Client: Which surface of Streptomyces clavuligerus thioredoxin does this nanobody cover?

Target: MAGVLKNVTDDTFEADVLKSEKPVLVDFWAEWCGPCRQIAPSLEAITEHGGQIEIVKLNIDQNPATAAKYGVMSIPTLNVYQGGEVVKTIVGAKPKAALLRPGPVPR

Starting nanobody: QVQLQESGGGLVQAGGSLRLSCAASGSTFIIDRMGWYRQAPGKEREFVAAIDIGGSTKYRDSVKGRFTISRDNAKNTVYLQMNSLKPEDTAVYYCAAFDKLTGLFEIYWGQGTQVTVSS

The two are predicted to dock like this:
């Protein structure tokens, strides 16, 4: 289901992600990446049920500059941005429940 | 762990040809997907071509018909044959390797090789 999640680009990243007043979850992905496609329905479901976090996609083939800037060394990678900073990173295909968890309890 | 070594760049006149090579070392398995990206001065890095383990290819539209990507799986090496070169193809060309693991792909980059096409 293309087009449910907004695509962001190297050119729009500052305005759409870094300067957003809401937290933004950015899904770093590529079309050839099977695990990336596996998590897409979970991300779409989250946007249908909540308005507290914005979820966007960034295609690393088309936008390699931003992927490099944030040190994305694997896909899928989900970075949550708040106040212009990464506050949470999830690497790899994860179940929907892991995507919805509050932050981990510190040890 | 995976290290990429590029070669084959250089200076060529418009209409000429170059062949780039990139060998991956440090992996005991065949790399799932390998490709080429490029970055011209003052521009963003952009996709050029990629090939998967089974030989399926993808190309940037502006290079289709002029560039051919191929690989030697036994050597974990990718090649880019660049024909009918134009000044607009002038850039640093970066090799990329995408190694499949459980639930993700790891991304590795080469250091780049310069291609300069004179008019």
């Amino acid at each position: 289901m293309a087009g449910v999640l907004k695509n962001v680009t190297d050119d729009t990243f500052e305005a759409d992600v870094l300067k957003s007043e809401k937290p933004v979850l950015v899904d770093f992905w590529a079309e050839w990446c099977g695990p990336c496609r596996q998590i897409a329905p979970s991300l779409e479901a989250i946007t249908e049920h909540g308005g507290q976090i914005e979820i966007v996609k960034l295609n690393i083939d088309q936008n390699p500059a931003t992927a490099a800037k944030y040190g994305v060394m694997s896909i899928p990678t989900l970075n949550v941005y708040q106040g212009g900073e990464v506050v949470k990173t999830i690497v790899g295909a994860k179940p929907k429940a892991a995507l919805l968890r509050p932050g981990p309890v510190p040890r | 762990q995976v290290q990429l070594q590029e070669s084959g760049g250089g200076l060529v006149q418009a209409g000429g040809s170059l062949r780039l090579s990139c060998a991956a070392s440090g992996s005991t398995f065949i790399i799932d997907r390998m490709g080429w990206y490029r970055q011209a001065p003052g521009k963003e890095r952009e996709f050029v071509a990629a090939i998967d383990i089974g030989g399926s290819t993808k190309y940037r539209d502006s290079v289709k018909g002029r560039f051919t990507i191929s690989r030697d799986n036994a050597k974990n090496t990718v090649y880019l044959q660049m024909n009918s070169l134009k000044p607009e193809d002038t850039a640093v060309y970066y090799c990329a390797a995408f190694d499949k693991l459980t639930g993700l792909f790891e991304i590795y980059w080469g250091q780049g090789t310069q291609v300069t096409v004179s008019s």

Consultant: It covers the target's active-site patch of Trp32, Cys33 and Pro35, along with the loops at Met73 to Ile75 and Gly92 to Ala93. CDR3 makes most of the contacts, while the binder's framework reaches target Asp61 and Pro64. All structures and binding effects here are computed by a predictive model, not measured.

Client: What does F98Y do in the binder's CDR3?

Consultant: Predicted binding is essentially unchanged, so the starting design remains the incumbent, our best so far. Either ring rests against target Trp32, and the added hydroxyl brings no evident benefit.

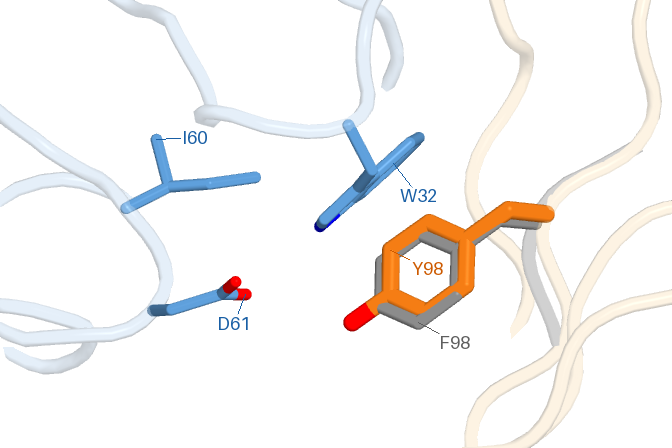
F98Y near target Trp32, Ile60 and Asp61, with the old side chain gray, the new one orange and target residues blue. Here and below, any dashes link polar atoms that lie close in one sampled model; the description keeps to bonds found in a majority of the models.

Client: And K100L, in the same loop?

Consultant: It is predicted to weaken binding greatly. Binder Lys100 has no stable target contact, yet with leucine the nanobody cannot be placed reliably. The contacts don't explain this.

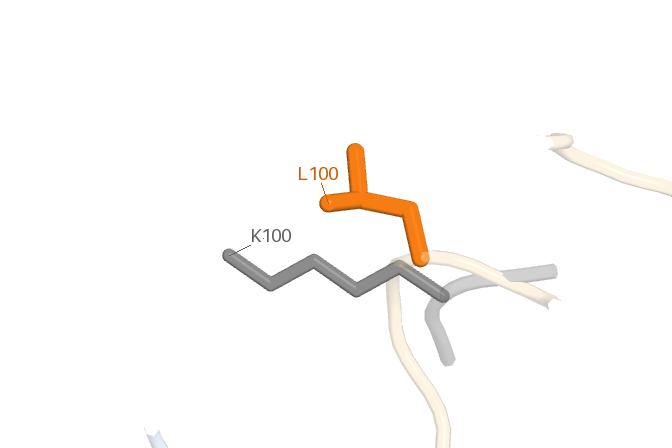
K100L, overlaid on the incumbent's pose.

Client: How about I30T/F98Y/E106A?

Consultant: That is a predicted gain, and it becomes the incumbent. Binder position 30, in CDR1, still has no lasting contact, 98 stays against target Trp32, and 106 only grazes target Met73 and Ser74, before and after. Removing a charge at the interface's edge might help, but this design isolates no mutation.

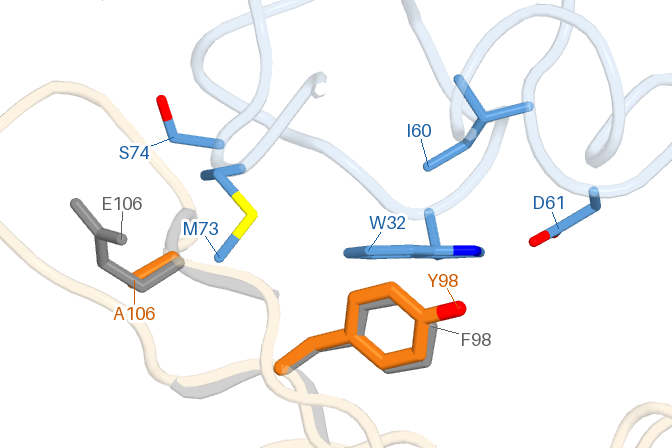
F98Y/E106A near target Trp32, Met73 and Ser74.

Client: What happens with R33L/F105Q/I107N?

Consultant: It scores far below the incumbent, with no dependable bound structure. In the incumbent, CDR1's Arg33 lies against target Trp32, Phe105 covers target Trp32, Cys33 and Pro35, and Ile107 meets target Met73 and Ser74. Polar amides probably suit this largely nonpolar patch poorly, though losing the arginine may also matter.

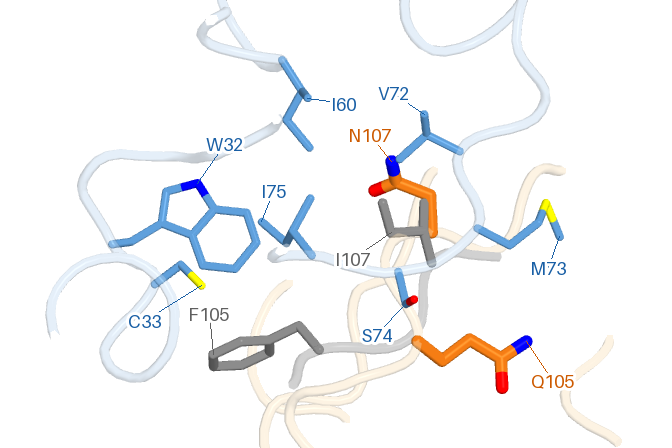
F105Q/I107N, overlaid on the incumbent's pose near target Trp32, Cys33 and Met73.

Client: And R33G/G103S/I107L?

Consultant: The calculation strongly disfavors it and settles on no convincing arrangement. Glycine at 33 removes a side chain from target Trp32. Binder Gly103 and Ile107 had formed backbone hydrogen bonds with target Ala93 and Met73, respectively. Serine restricts the backbone and leucine branches differently, so either might disturb that pairing.

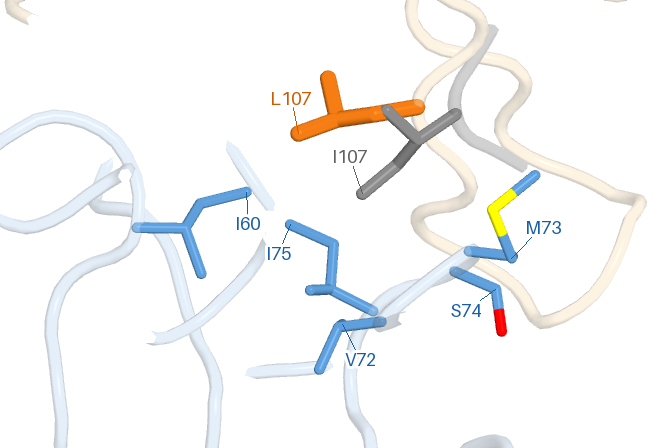
I107L, overlaid on the incumbent's pose near target Met73, Ser74 and Ile75.

Client: What about R33L/Y98W/G103F?

Consultant: A large predicted loss follows, and the nanobody's placement becomes uncertain. Two binder residues touching target Trp32 change, while the glycine bonded to target Ala93 acquires a ring. Crowding is plausible, but I can't single out a mutation.

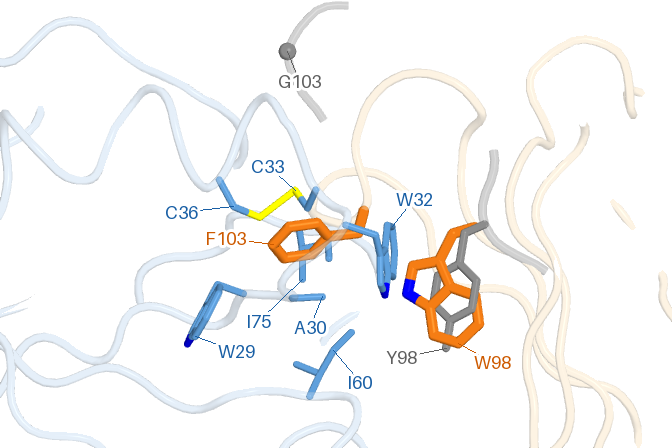
Y98W/G103F, overlaid on the incumbent's pose near target Trp32, Cys33 and Ile75.

Client: Does K58D, in CDR2, matter?

Consultant: It scores about level with the incumbent and isn't kept. Binder Lys58's salt bridge to target Glu31 disappears, and aspartate finds no steady partner. Binder Arg45 also leaves target Pro64. Both contacts seem dispensable; exposed salt bridges often contribute little because water competes for the charges.

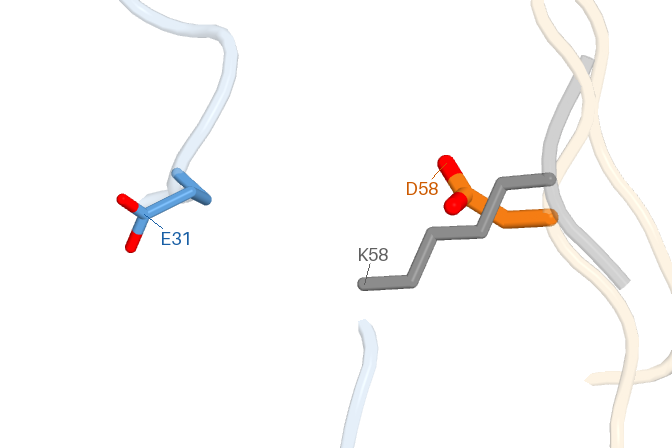
K58D beside target Glu31.

Client: How does A106V fare?

Consultant: It is predicted to diminish binding. Valine, like alanine, only brushes target Met73 and Ser74, but binder Leu104 shifts from target Gly92 to Ser74. The branched side chain may nudge CDR3 into a poorer fit.

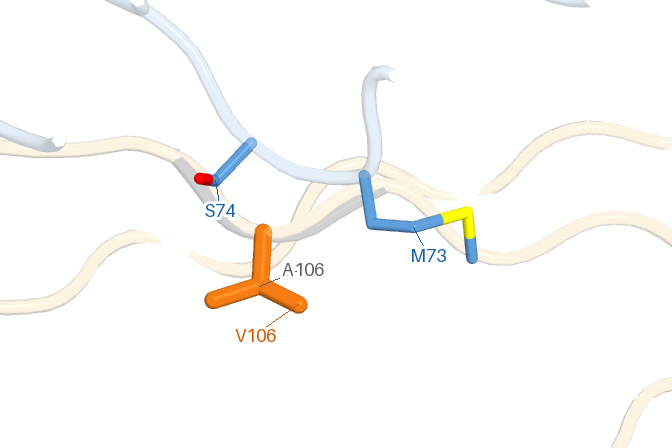
A106V beside target Met73 and Ser74.

Client: And Y98G/L104F/I107M?

Consultant: Predicted binding weakens sharply, leaving no trustworthy complex. The binder loses a ring against target Trp32, while its side chains at target Gly92 and Met73 change shape. Any of these could spoil the fit.

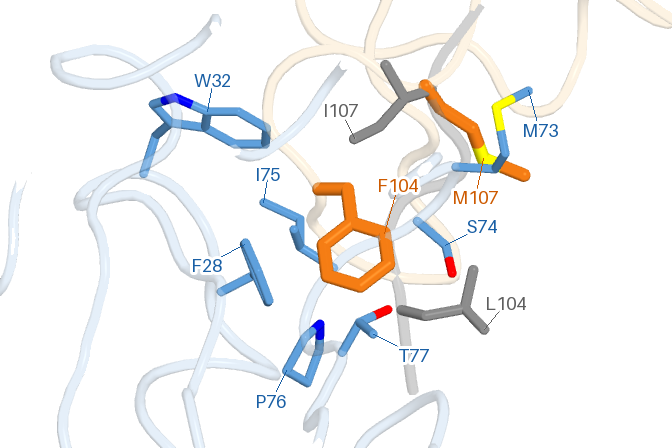
L104F/I107M, overlaid on the incumbent's pose near target Met73, Ser74 and Ile75.

Client: What does Y98M do alone?

Consultant: It causes a large predicted loss, with no reliable placement. Binder Tyr98 offers target Trp32 a flat, rigid ring, which flexible methionine apparently cannot replace despite being hydrophobic.

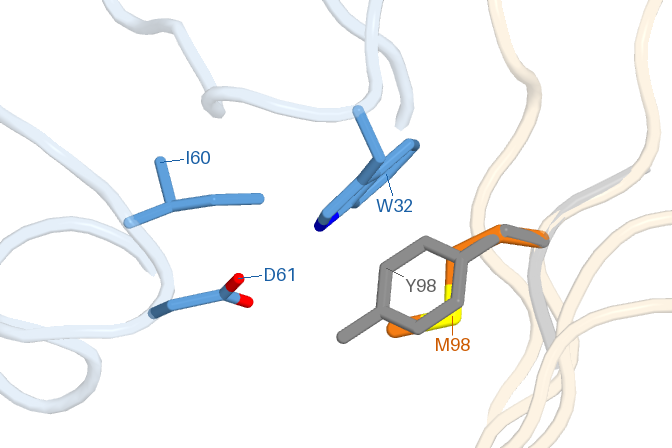
Y98M near target Trp32, Ile60 and Asp61.

Client: What about Y98V/L104I/F105W?

Consultant: This design is heavily disfavored, and its binding geometry is unresolved. Of the binder's rings against target Trp32, one is removed and the other enlarged, while the leucine at target Gly92 changes branching. All the replacements are hydrophobic, which suggests that shape matters too.

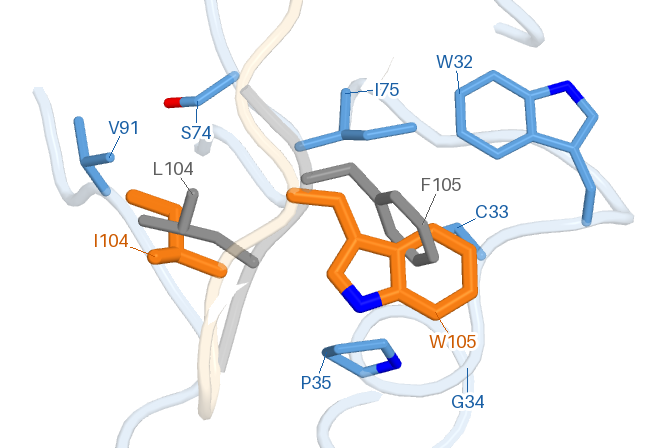
L104I/F105W near target Trp32, Pro35 and Val91.

Client: And the reversal, Y98F?

Consultant: The prediction hardly moves, so the incumbent keeps Tyr98. Both rings lie against target Trp32. This suggests the earlier gain comes from I30T, E106A or both.

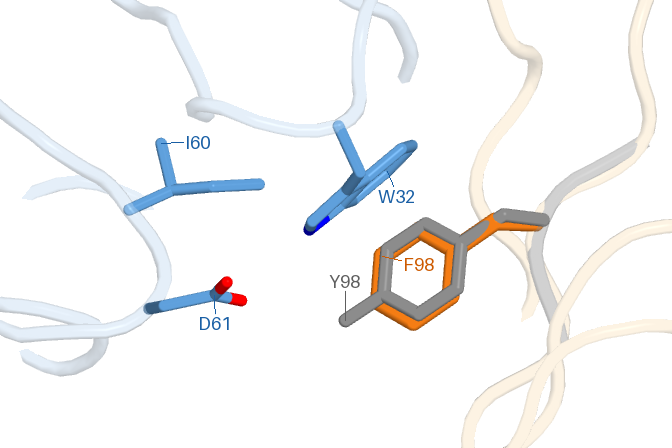
Y98F near target Trp32, Ile60 and Asp61.

Client: How does R33Y compare?

Consultant: It scores far below the incumbent. Binder Arg33 leans on target Trp32, whereas tyrosine yields no credible bound arrangement. Arginine may provide a cation-pi interaction, an attraction between its positive charge and the tryptophan's face, that a neutral ring cannot.

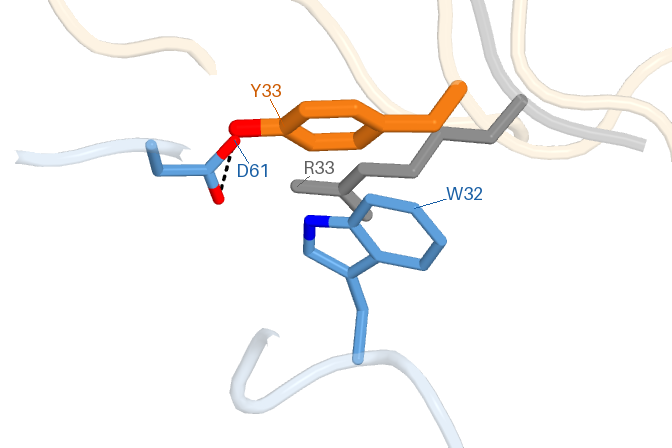
R33Y near target Trp32 and Asp61.

Client: And F105Y?

Consultant: It is predicted to strengthen binding and joins the incumbent. Binder Tyr105 keeps phenylalanine's packing against target Trp32, Cys33 and Pro35, plus the backbone hydrogen bond to target Ile75. The hydroxyl may suit a partly exposed ring edge, but no new contact accounts for the gain.

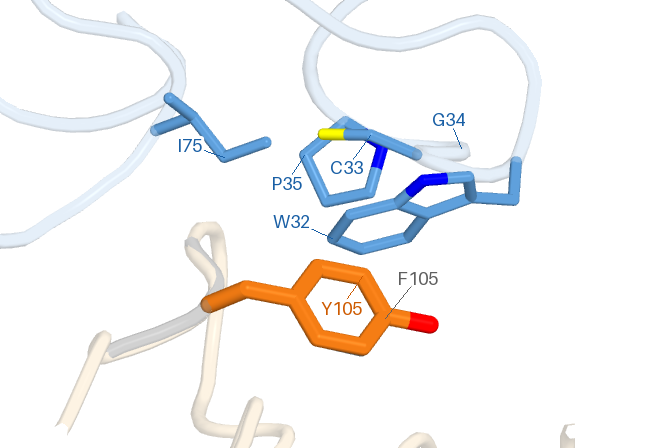
F105Y near target Trp32, Cys33, Pro35 and Ile75.

Client: What does K100L do on this background?

Consultant: It is a predicted loss, though milder than before. Leucine now touches target Pro35, where lysine has no steady partner. An extra contact need not help; perhaps the lysine's charge or preference for water supports the loop.

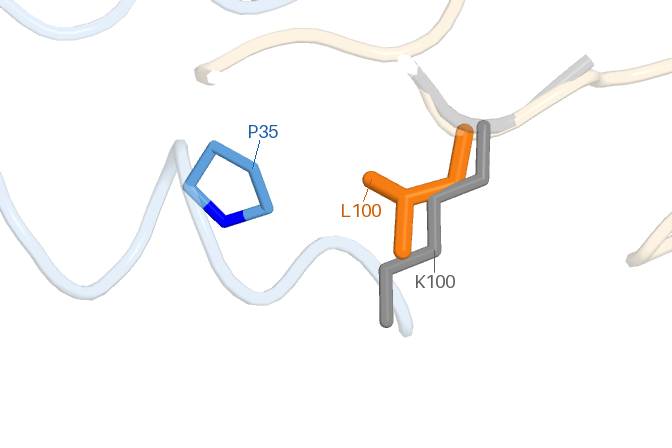
K100L beside target Pro35.

Client: How about Y98V/L104E/I107T?

Consultant: It is predicted to diminish binding severely, and no clear docking position emerges. The binder gives up a ring at target Trp32, puts a charge where leucine met target Gly92, and makes its side chain at target Met73 and Ser74 smaller and more polar. Lost nonpolar packing is a likely shared cause.

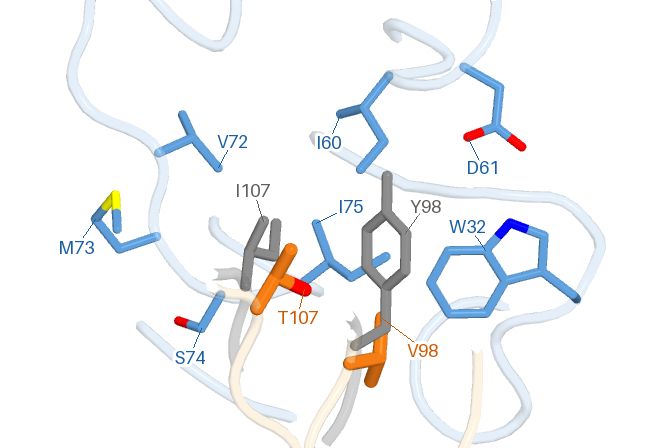
Y98V/I107T, overlaid on the incumbent's pose near target Trp32, Met73 and Ser74.

Client: And D99R, in CDR3?

Consultant: The calculation favors it, making this design the incumbent. Neither aspartate nor arginine holds a steady target contact, so the contacts offer no explanation. The charge reversal might act through loop shape or longer-range electrostatics.

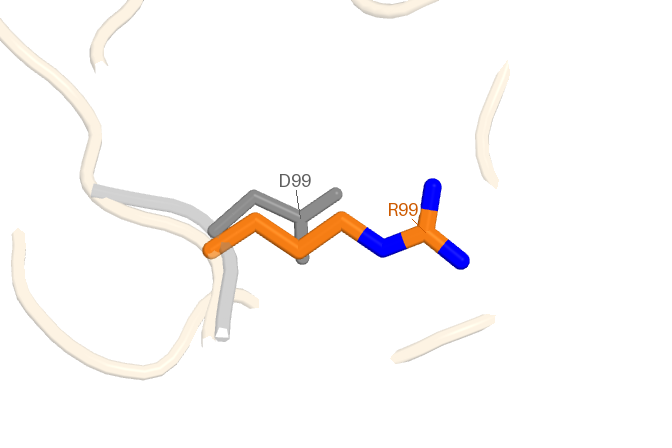
D99R in the binder.

Client: What does R33M do?

Consultant: It is predicted to weaken binding greatly, although methionine still rests against target Trp32 as arginine does. Together with R33Y, this suggests that covering the tryptophan is insufficient and that arginine's flat, charged tip matters.

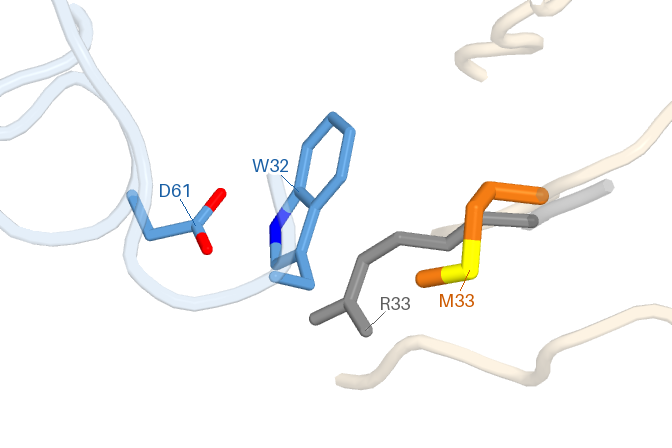
R33M near target Trp32 and Asp61.

Client: Which design is best overall?

Consultant: The one carrying I30T/F98Y/D99R/F105Y/E106A, which scores far above the start and has a confidently predicted interface.

Its sequence: QVQLQESGGGLVQAGGSLRLSCAASGSTFTIDRMGWYRQAPGKEREFVAAIDIGGSTKYRDSVKGRFTISRDNAKNTVYLQMNSLKPEDTAVYYCAAYRKLTGLYAIYWGQGTQVTVSS

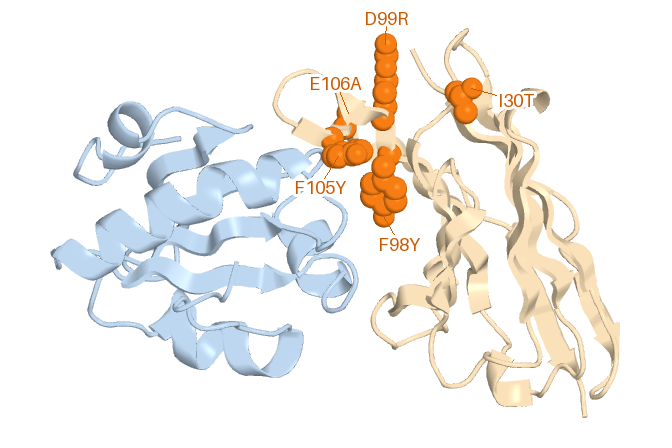
The final complex, with the target pale blue, the binder pale orange and side chains that differ from the start as orange spheres.

Client: So what does this target want from a binder?

Consultant: The predictions favor surrounding target Trp32 with arginine at binder position 33, phenylalanine or tyrosine at 98, and preferably tyrosine at 105. In the best model, the backbone of binder Gly103, Tyr105 and Ile107 hydrogen-bonds to target Ala93, Ile75 and Met73, respectively. Binder Leu104 and Ile107 add nonpolar packing, and framework Tyr37 bonds to target Asp61 while resting on Pro64. Keeping binder Gly103, Leu104 and Ile107 looks prudent, although they change only in combinations.

Elsewhere in the binder, the calculation prefers alanine to valine at 106, arginine to aspartate at 99, and lysine to leucine at 100, and is indifferent to the salt bridge at 58. It disfavors replacing Arg33, removing the ring at 98, and the combinations that bring polar or bulkier side chains to several of CDR3's contact positions at once.